# Mutating a minibinder against a Sphingomonas PqqD family protein

The target is a PqqD family protein from an unclassified Sphingomonas.

Target sequence: MSDATNPIYRRRPNVMSAVVNAELVMMSVETGQYFNLNPVGAHIWRLLESAQSLDAIVAALIDSYDAPETVIRQEALAFLARLEAQDMVTSGVEAAA

Starting binder sequence: SPSNNKRRGGSTPEEQRMLNQVAREVKEEEKKMDMGGLSEEERLRIRLERIARMFYERQRQQQ

Predicted complex (target, then binder):
């Protein structure tokens, strides 16, 4: 179950991506805009092949990077907010049953 | 191999500007190519992959 402090993120449809040397370039078919992601951003994008909560994303990143959890969480939130502002992902909170 | 520390999370404005420039160049080159027989999805995939490779190559040359 998710709530406002642990939203669930998912990719929007019609986003294409290509990988070159562990980096990623994405394109929104709807807007025609291109974006590049560094390796951390590319990692988050790969996790979103299925919907993921913020907590799940942070947990996966902690396993891969040598940084404090608070830094990882803050950077992940900022990155996801940018993707959401660019209409590349959406977030939501599932209602309790 | 390089450390996988937290580096900056996303692209810089300069990287974004170069990516946009590369995209324009690739689209112009496509106008000179014979793309007959390819679906729209196939054309977009080829375009994206060329943009990504050219963008990475230019970033490497700036080193």
């Amino acid at each position: 179950m998710s709530d406002a402090t642990n939203p669930i993120y998912r990719r929007r449809p019609n986003v294409m991506s290509a990988v070159v040397n562990a980096e990623l370039v994405m394109m929104s078919v709807e807007t025609g805009q291109y974006f590049n992601l560094n390796p951390v951003g590319a990692h988050i994008w790969r996790l979103l092949e299925s919907a993921q909560s913020l907590d799940a994303i942070v947990a996966a990143l902690i396993d891969s990077y040598d940084a404090p959890e608070t830094v990882i969480r803050q950077e992940a939130l900022a990155f996801l907010a940018r993707l959401e502002a660019q209409d590349m992902v959406t977030s939501g909170v599932e209602a309790a049953a | 191999s390089p450390s996988n520390n937290k580096r900056r999370g996303g692209s810089t404005p300069e990287e974004q500007r170069m990516l946009n420039q590369v995209a324009r160049e690739v689209k112009e080159e496509e106008k000179k190519m014979d793309m007959g027989g390819l679906s729209e999805e196939e054309r977009l995939r080829i375009r994206l992959e060329r943009i990504a490779r050219m963008f990475y190559e230019r970033q490497r040359q700036q080193q």

Every structure and outcome here reflects how a prediction model sees the interface, and none comes from an experiment.

## Round 1: E15M+L48V

What happens when the starting binder, the first incumbent, takes E15M in helix 1 and L48V in helix 2?

Prediction: The pair gives a predicted loss. Binder position 15 only grazes target N36 either way. Binder L48 rests against target M16, S17, A18, V25 and Y34, whereas the shorter valine gives up A18, V25 and Y34 and picks up M27. Binder E49 gains target A18, but binder R45 loses its packing on target M16 and its hydrogen bond to the S17 backbone. L48V is the likelier cause, though it is not tested alone.

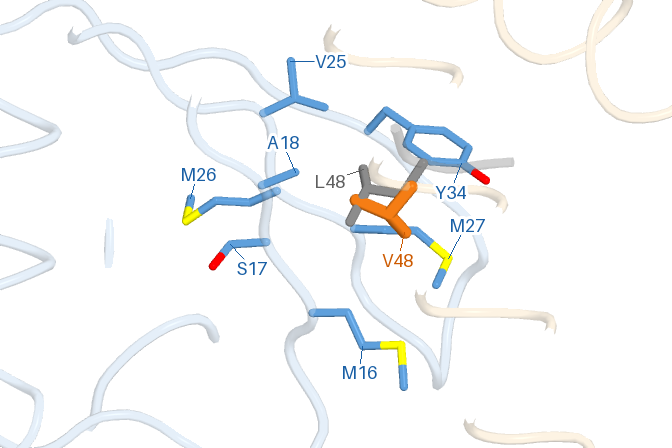
L48V is shown with target M16, S17, A18, V25, M26, M27 and Y34, with the old side chain gray, the new one orange and target residues blue. Each close-up shows one of several predicted models, with close polar atoms joined by dashes; only those that persist from model to model count as bonds in the text.

## Round 2: K27E+I51T

How does a charge reversal in helix 1, K27E, fare alongside I51T in helix 2?

Prediction: The design is predicted to hold level, so the incumbent stays. Binder position 27 loses a marginal contact with target Y34, while threonine at 51 still lies against that ring. Binder S11 adds packing on target F35 and a hydrogen bond to the N36 backbone. Position 51 seems to tolerate a smaller, more polar residue that still reaches the tyrosine.

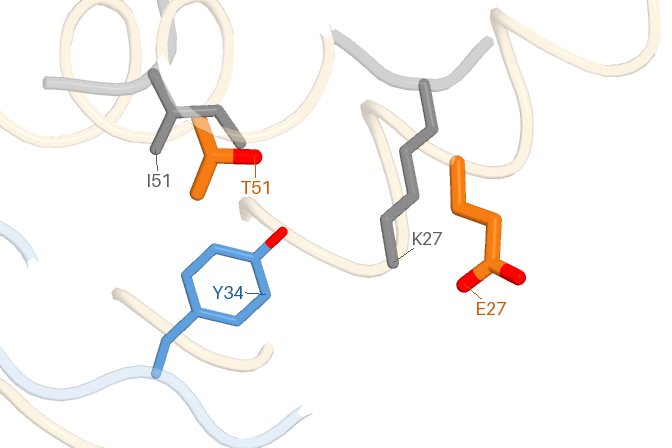
K27E+I51T is shown with target Y34.

## Round 3: R8Y+I51L

What follows from R8Y in the binder's N-terminal loop, together with I51L?

Prediction: Neither gain nor loss is predicted, and the pair is set aside. Binder R8 only brushes target N38, whereas the tyrosine lies against V40, E75, A76 and F79. Binder L51 keeps target Y34. Elsewhere, binder R7 and S11 gain hydrogen bonds, and L19 loses target V25. The added loop contacts bring no clear net benefit.

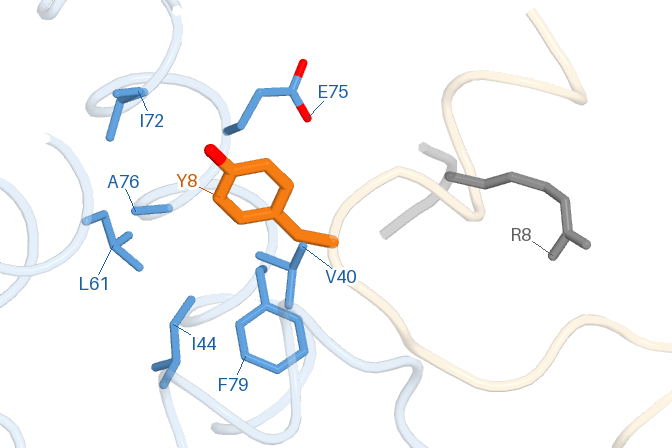
R8Y is shown with target V40, I44, L61, I72, E75, A76 and F79, with the old binder laid onto the new pose.

## Round 4: E15L+Q16N

How does the design respond to the neighboring helix 1 mutations E15L+Q16N?

Prediction: A loss is predicted. Binder position 15 remains at the fringe of target N36. Binder Q16 hydrogen-bonds to the backbone of target Y34, but asparagine, a methylene shorter, finds no lasting contact. Binder S11 also loses its hydrogen bond to target N36. Lost reach at 16 is a plausible reason, although E15L may contribute.

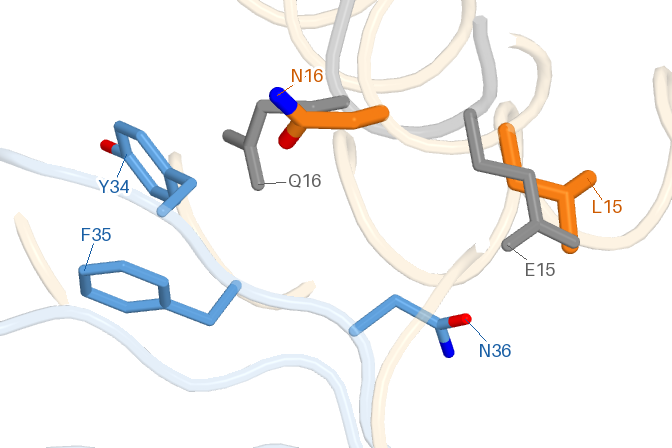
E15L+Q16N is shown with target Y34, F35 and N36.

## Round 5: L48M

What does L48M, an exchange of hydrophobic residues in helix 2, do on its own?

Prediction: It brings a large predicted loss. The methionine keeps target S17, V25 and Y34 but trades M16 and A18 for M26 and M27. Binder R45 also comes away from target M16. This patch appears to select for shape as well as hydrophobicity, with branched leucine fitting better than a long, flexible chain.

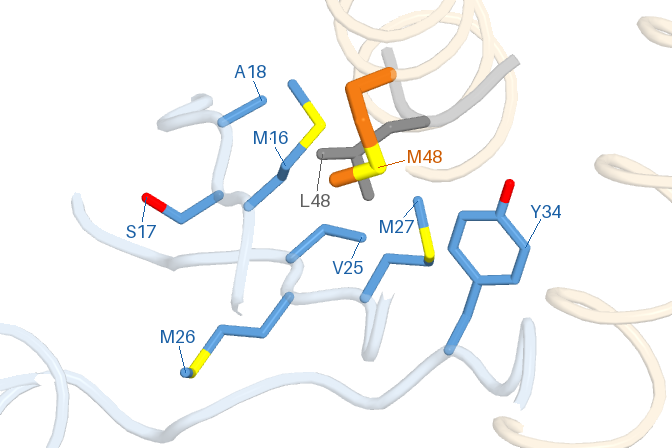
L48M is shown with target M16, S17, A18, V25, M26, M27 and Y34.

## Round 6: K6Q

Does removing a positive charge from the binder's loop with K6Q matter?

Prediction: The predicted outcome is essentially unchanged, and the incumbent keeps K6. Neither lysine nor glutamine holds a persistent contact with the target, so the interface probably has little use for this charge.

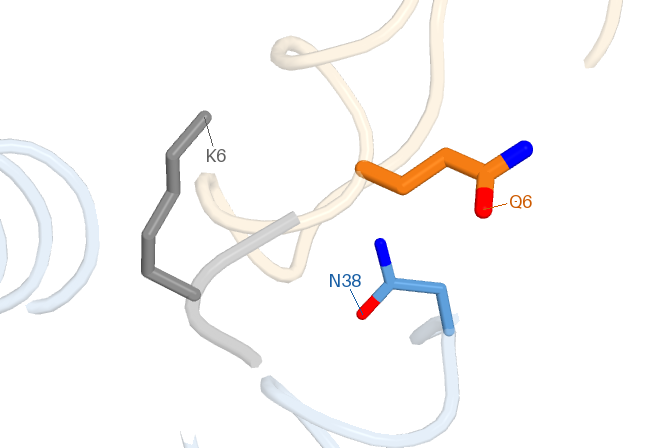
K6Q is shown with target N38, with the old binder laid onto the new pose.

## Round 7: R45H

What is the effect of R45H in helix 2?

Prediction: The result is a predicted loss. Binder R45 leans on target M16 and hydrogen-bonds to the backbone of S17, in a target strand. Histidine keeps the packing but not the bond, perhaps because its short, rigid side chain cannot place a donor there. New contacts from binder S11 and Y56 do not make up the difference.

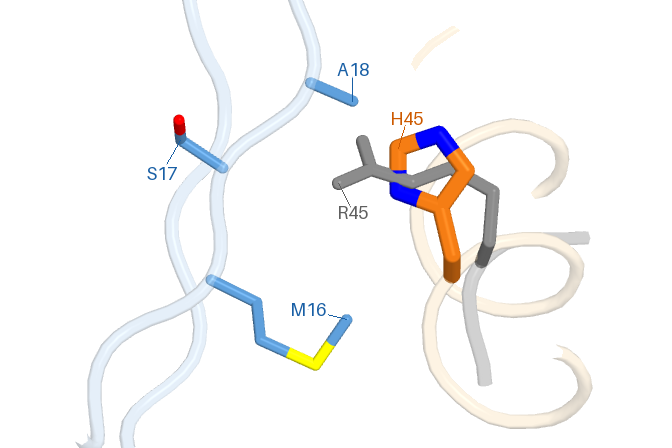
R45H is shown with target M16, S17 and A18.

## Round 8: G10A+L48V

How does L48V fare when its partner is the loop mutation G10A?

Prediction: This pairing also ends in a predicted loss. Binder A10 gains packing against target F35 and F79, but binder V48 again falls short of target V25 and Y34. Binder R45 again loses its bond to the target S17 backbone. The shared pattern points to the valine, though neither round isolates it.

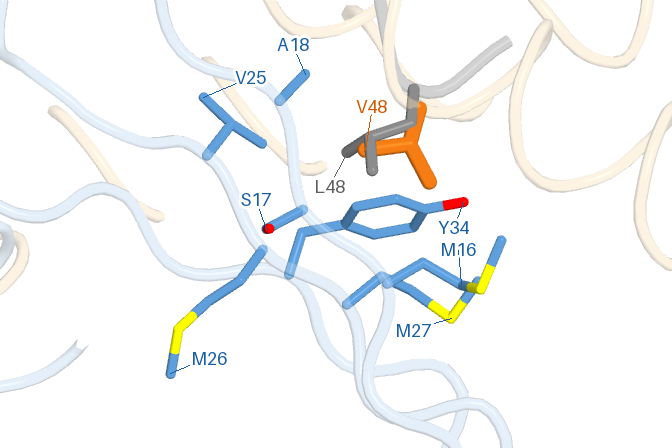
L48V is shown with target M16, S17, A18, V25, M26, M27 and Y34.

## Round 9: S11P

What happens when S11P places a proline in the loop just before helix 1?

Prediction: A gain is predicted, and S11P enters the incumbent. The serine touches target N36 and hydrogen-bonds to it. Proline gives up that bond but sits against both F35 and N36 of the target, and its backbone hydrogen-bonds to target R82. Its ring offers nonpolar surface to the phenylalanine and restricts the backbone, which may hold the loop in a favorable shape.

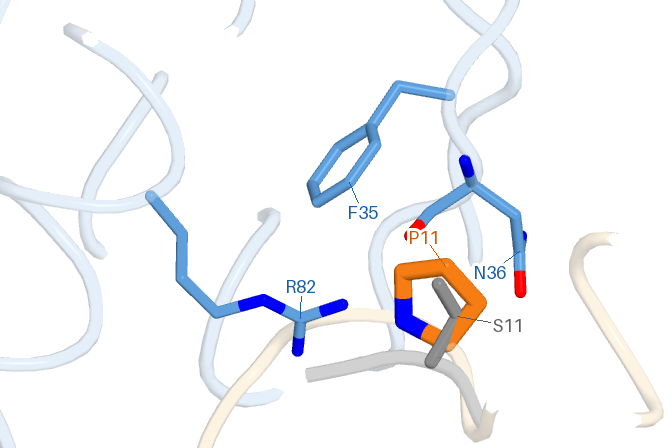
S11P is shown with target F35, N36 and R82.

## Round 10: L19Q

How does the new incumbent take L19Q in helix 1?

Prediction: The predicted loss is large. Binder L19 covers target Y34, F35 and N36, and with glutamine the binder can no longer be placed reliably on the target. There are no new contacts to interpret, but burying an amide without hydrogen-bond partners would be costly where leucine fits.

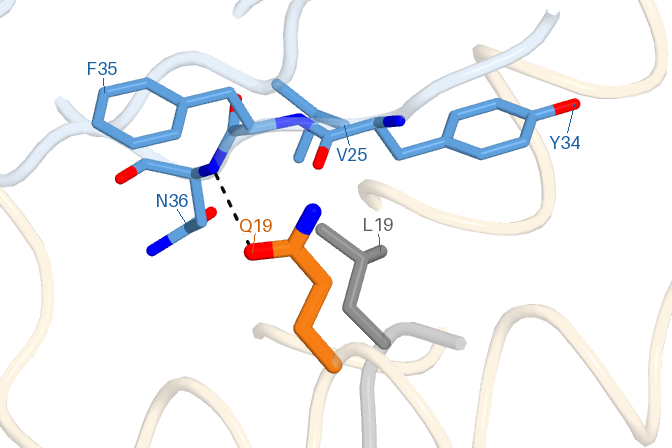
L19Q is shown with target V25, Y34, F35 and N36.

## Round 11: R8Q+P11I

What comes of changing the binder's loop with R8Q+P11I?

Prediction: Together they produce a large predicted loss. Binder position 8 hardly meets the target before or after. Isoleucine at 11 keeps target N36 but loses F35 and the backbone bond to R82, and binder L19 slips off target N36. This suggests that hydrophobicity cannot replace proline's geometry, though R8Q may share the blame.

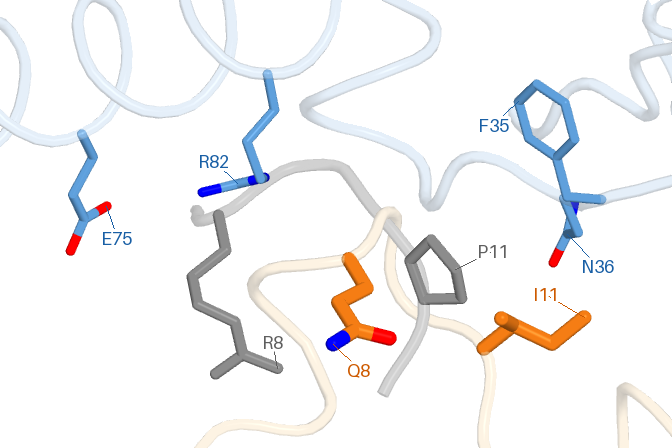
R8Q+P11I is shown with target F35, N36, E75 and R82.

## Round 12: E49Y

What if E49Y replaces an acidic residue in helix 2 with an aromatic one?

Prediction: A large loss is predicted. Glutamate and tyrosine both merely skim target A18, so the contacts do not explain this result.

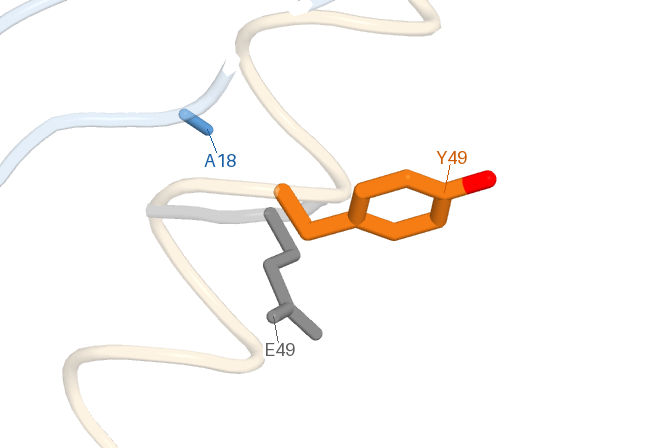
E49Y is shown with target A18.

## Round 13: R45L

How does the nonpolar replacement R45L compare with the incumbent?

Prediction: It suffers a large predicted loss. Leucine still meets target M16, but its side chain cannot hydrogen-bond to the target S17 backbone. Together with R45H, this implies that packing alone is not enough at binder position 45.

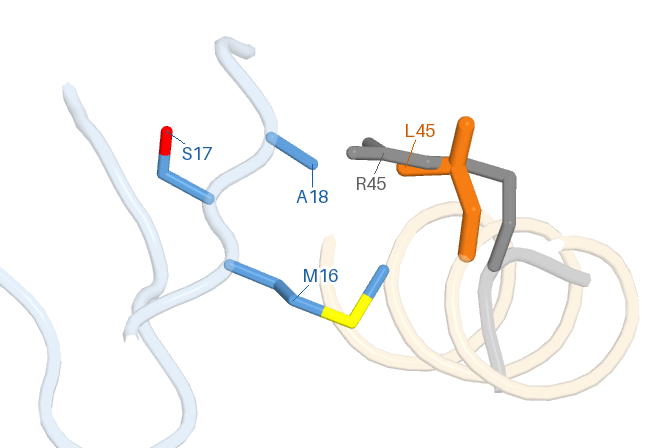
R45L is shown with target M16, S17 and A18.

## Round 14: Q16H+I51A

What results from Q16H in helix 1 combined with I51A in helix 2?

Prediction: The combination is a predicted loss. Binder H16 preserves the bond to the target Y34 backbone, and binder N20 gains contacts with that residue, but binder A51 scarcely reaches it. Binder Y56 also leaves target N21 and bonds to E23 instead. Thinner packing at 51 could explain why alanine differs from threonine and leucine, but the two mutations are not separated.

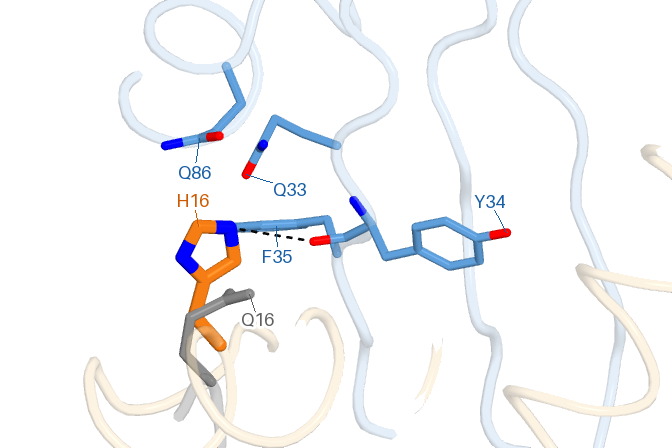
Q16H is shown with target Q33, Y34, F35 and Q86.

## Round 15: L48E

What does introducing a negative charge into helix 2 with L48E do?

Prediction: The design takes a large predicted loss, and no trustworthy arrangement of the complex emerges. Binder L48 occupies the largely nonpolar patch formed by target M16, S17, A18, V25 and Y34. A carboxylate there would probably have to shed water with no positive charge to compensate.

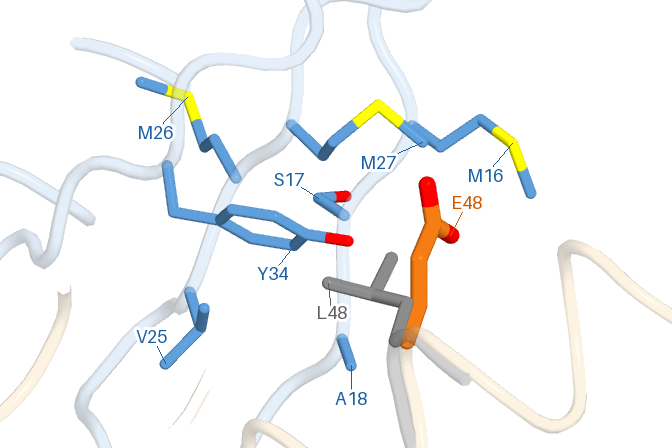
L48E is shown with target M16, S17, A18, V25, M26, M27 and Y34, with the variant laid onto the earlier design's pose.

## Round 16: R45Q+Q59R

What happens when R45Q+Q59R exchanges an arginine and a glutamine along helix 2?

Prediction: The exchange yields a predicted gain, and both mutations join S11P in the incumbent. Binder Q45 retains the packing on target M16 and, unlike histidine or leucine, the bond to the S17 backbone. Binder Q59 only grazes target E23, whereas the longer, positive R59 forms a salt bridge with it and hydrogen-bonds to target N36. R59 plausibly adds while Q45 preserves, but neither is tested alone.

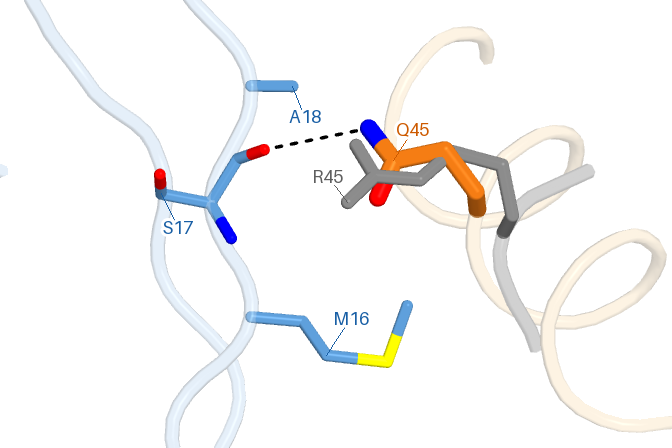
R45Q is shown with target M16, S17 and A18.

## Round 17: F55L

How does this incumbent respond when F55L removes an aromatic ring from helix 2?

Prediction: It shows a large predicted loss, so F55 stays. The phenylalanine presses against target N36, while leucine only skims V25 and N36. Binder A52 gains target V20, but binder L19 loses target V25 and binder Y56 loses its bond to target N21. The broad ring may both cover the target surface and keep neighboring side chains in place.

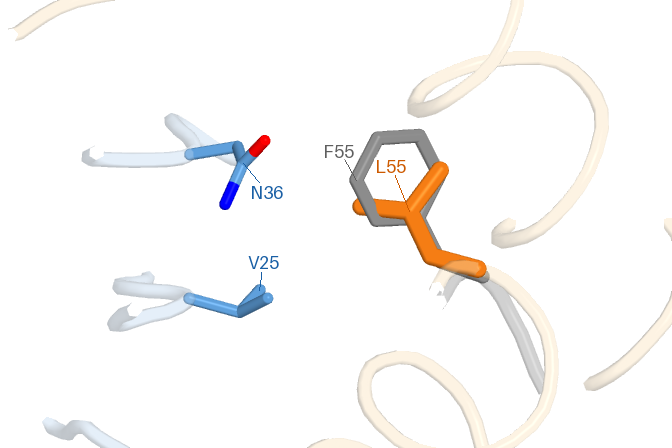
F55L is shown with target V25 and N36.

## The final design: S11P+R45Q+Q59R

The best design overall is the incumbent from round 16. It represents a large predicted gain over the start, and its interface is modelled with confidence.

Final binder sequence: SPSNNKRRGGPTPEEQRMLNQVAREVKEEEKKMDMGGLSEEERLQIRLERIARMFYERRRQQQ

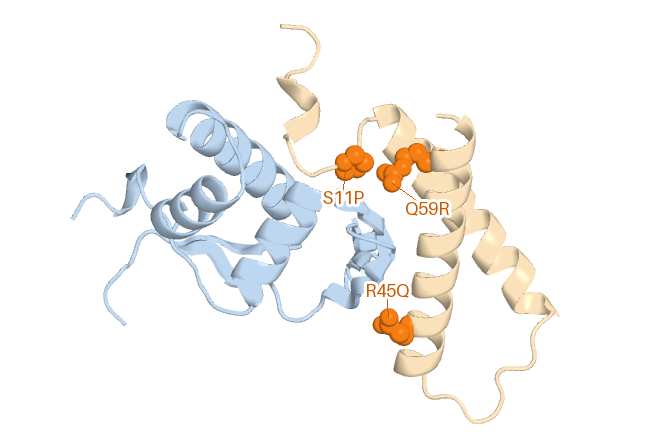
The whole final complex is shown with the target pale blue, the binder pale orange and the side chains that differ from the start as orange spheres.

## What this target wants from a binder

The predictions favor a closely fitted hydrophobic core laid across the target's strands. Binder L48 covers target M16, S17, A18, V25 and Y34, binder L19 covers target V25 and Y34 through N36, and the aromatic binder F55 rests on target N36. Binder position 51 appears to need enough size to reach target Y34, as isoleucine, leucine and threonine do. Binder A23, L44, A52 and Y56 complete this surface, though they are never varied.

Around the core, the predictions favor polar side chains that reach the target backbone: glutamine at binder 16 for target Y34, and glutamine or arginine at binder 45 for target S17. They also favor proline at binder 11, beside target F35, N36 and R82, and, at least alongside Q45, arginine at binder 59 opposite target E23.

The predictions argue against glutamine at binder 19, charge or a different hydrophobic shape at 48, leucine at 55, tyrosine at 49, and side chains at 16 or 45 that drop the backbone bonds. Extra loop packing at 8 or 10 brings no predicted gain in the pairs tried, so new contacts are best sought while keeping the core and its flanking hydrogen bonds intact.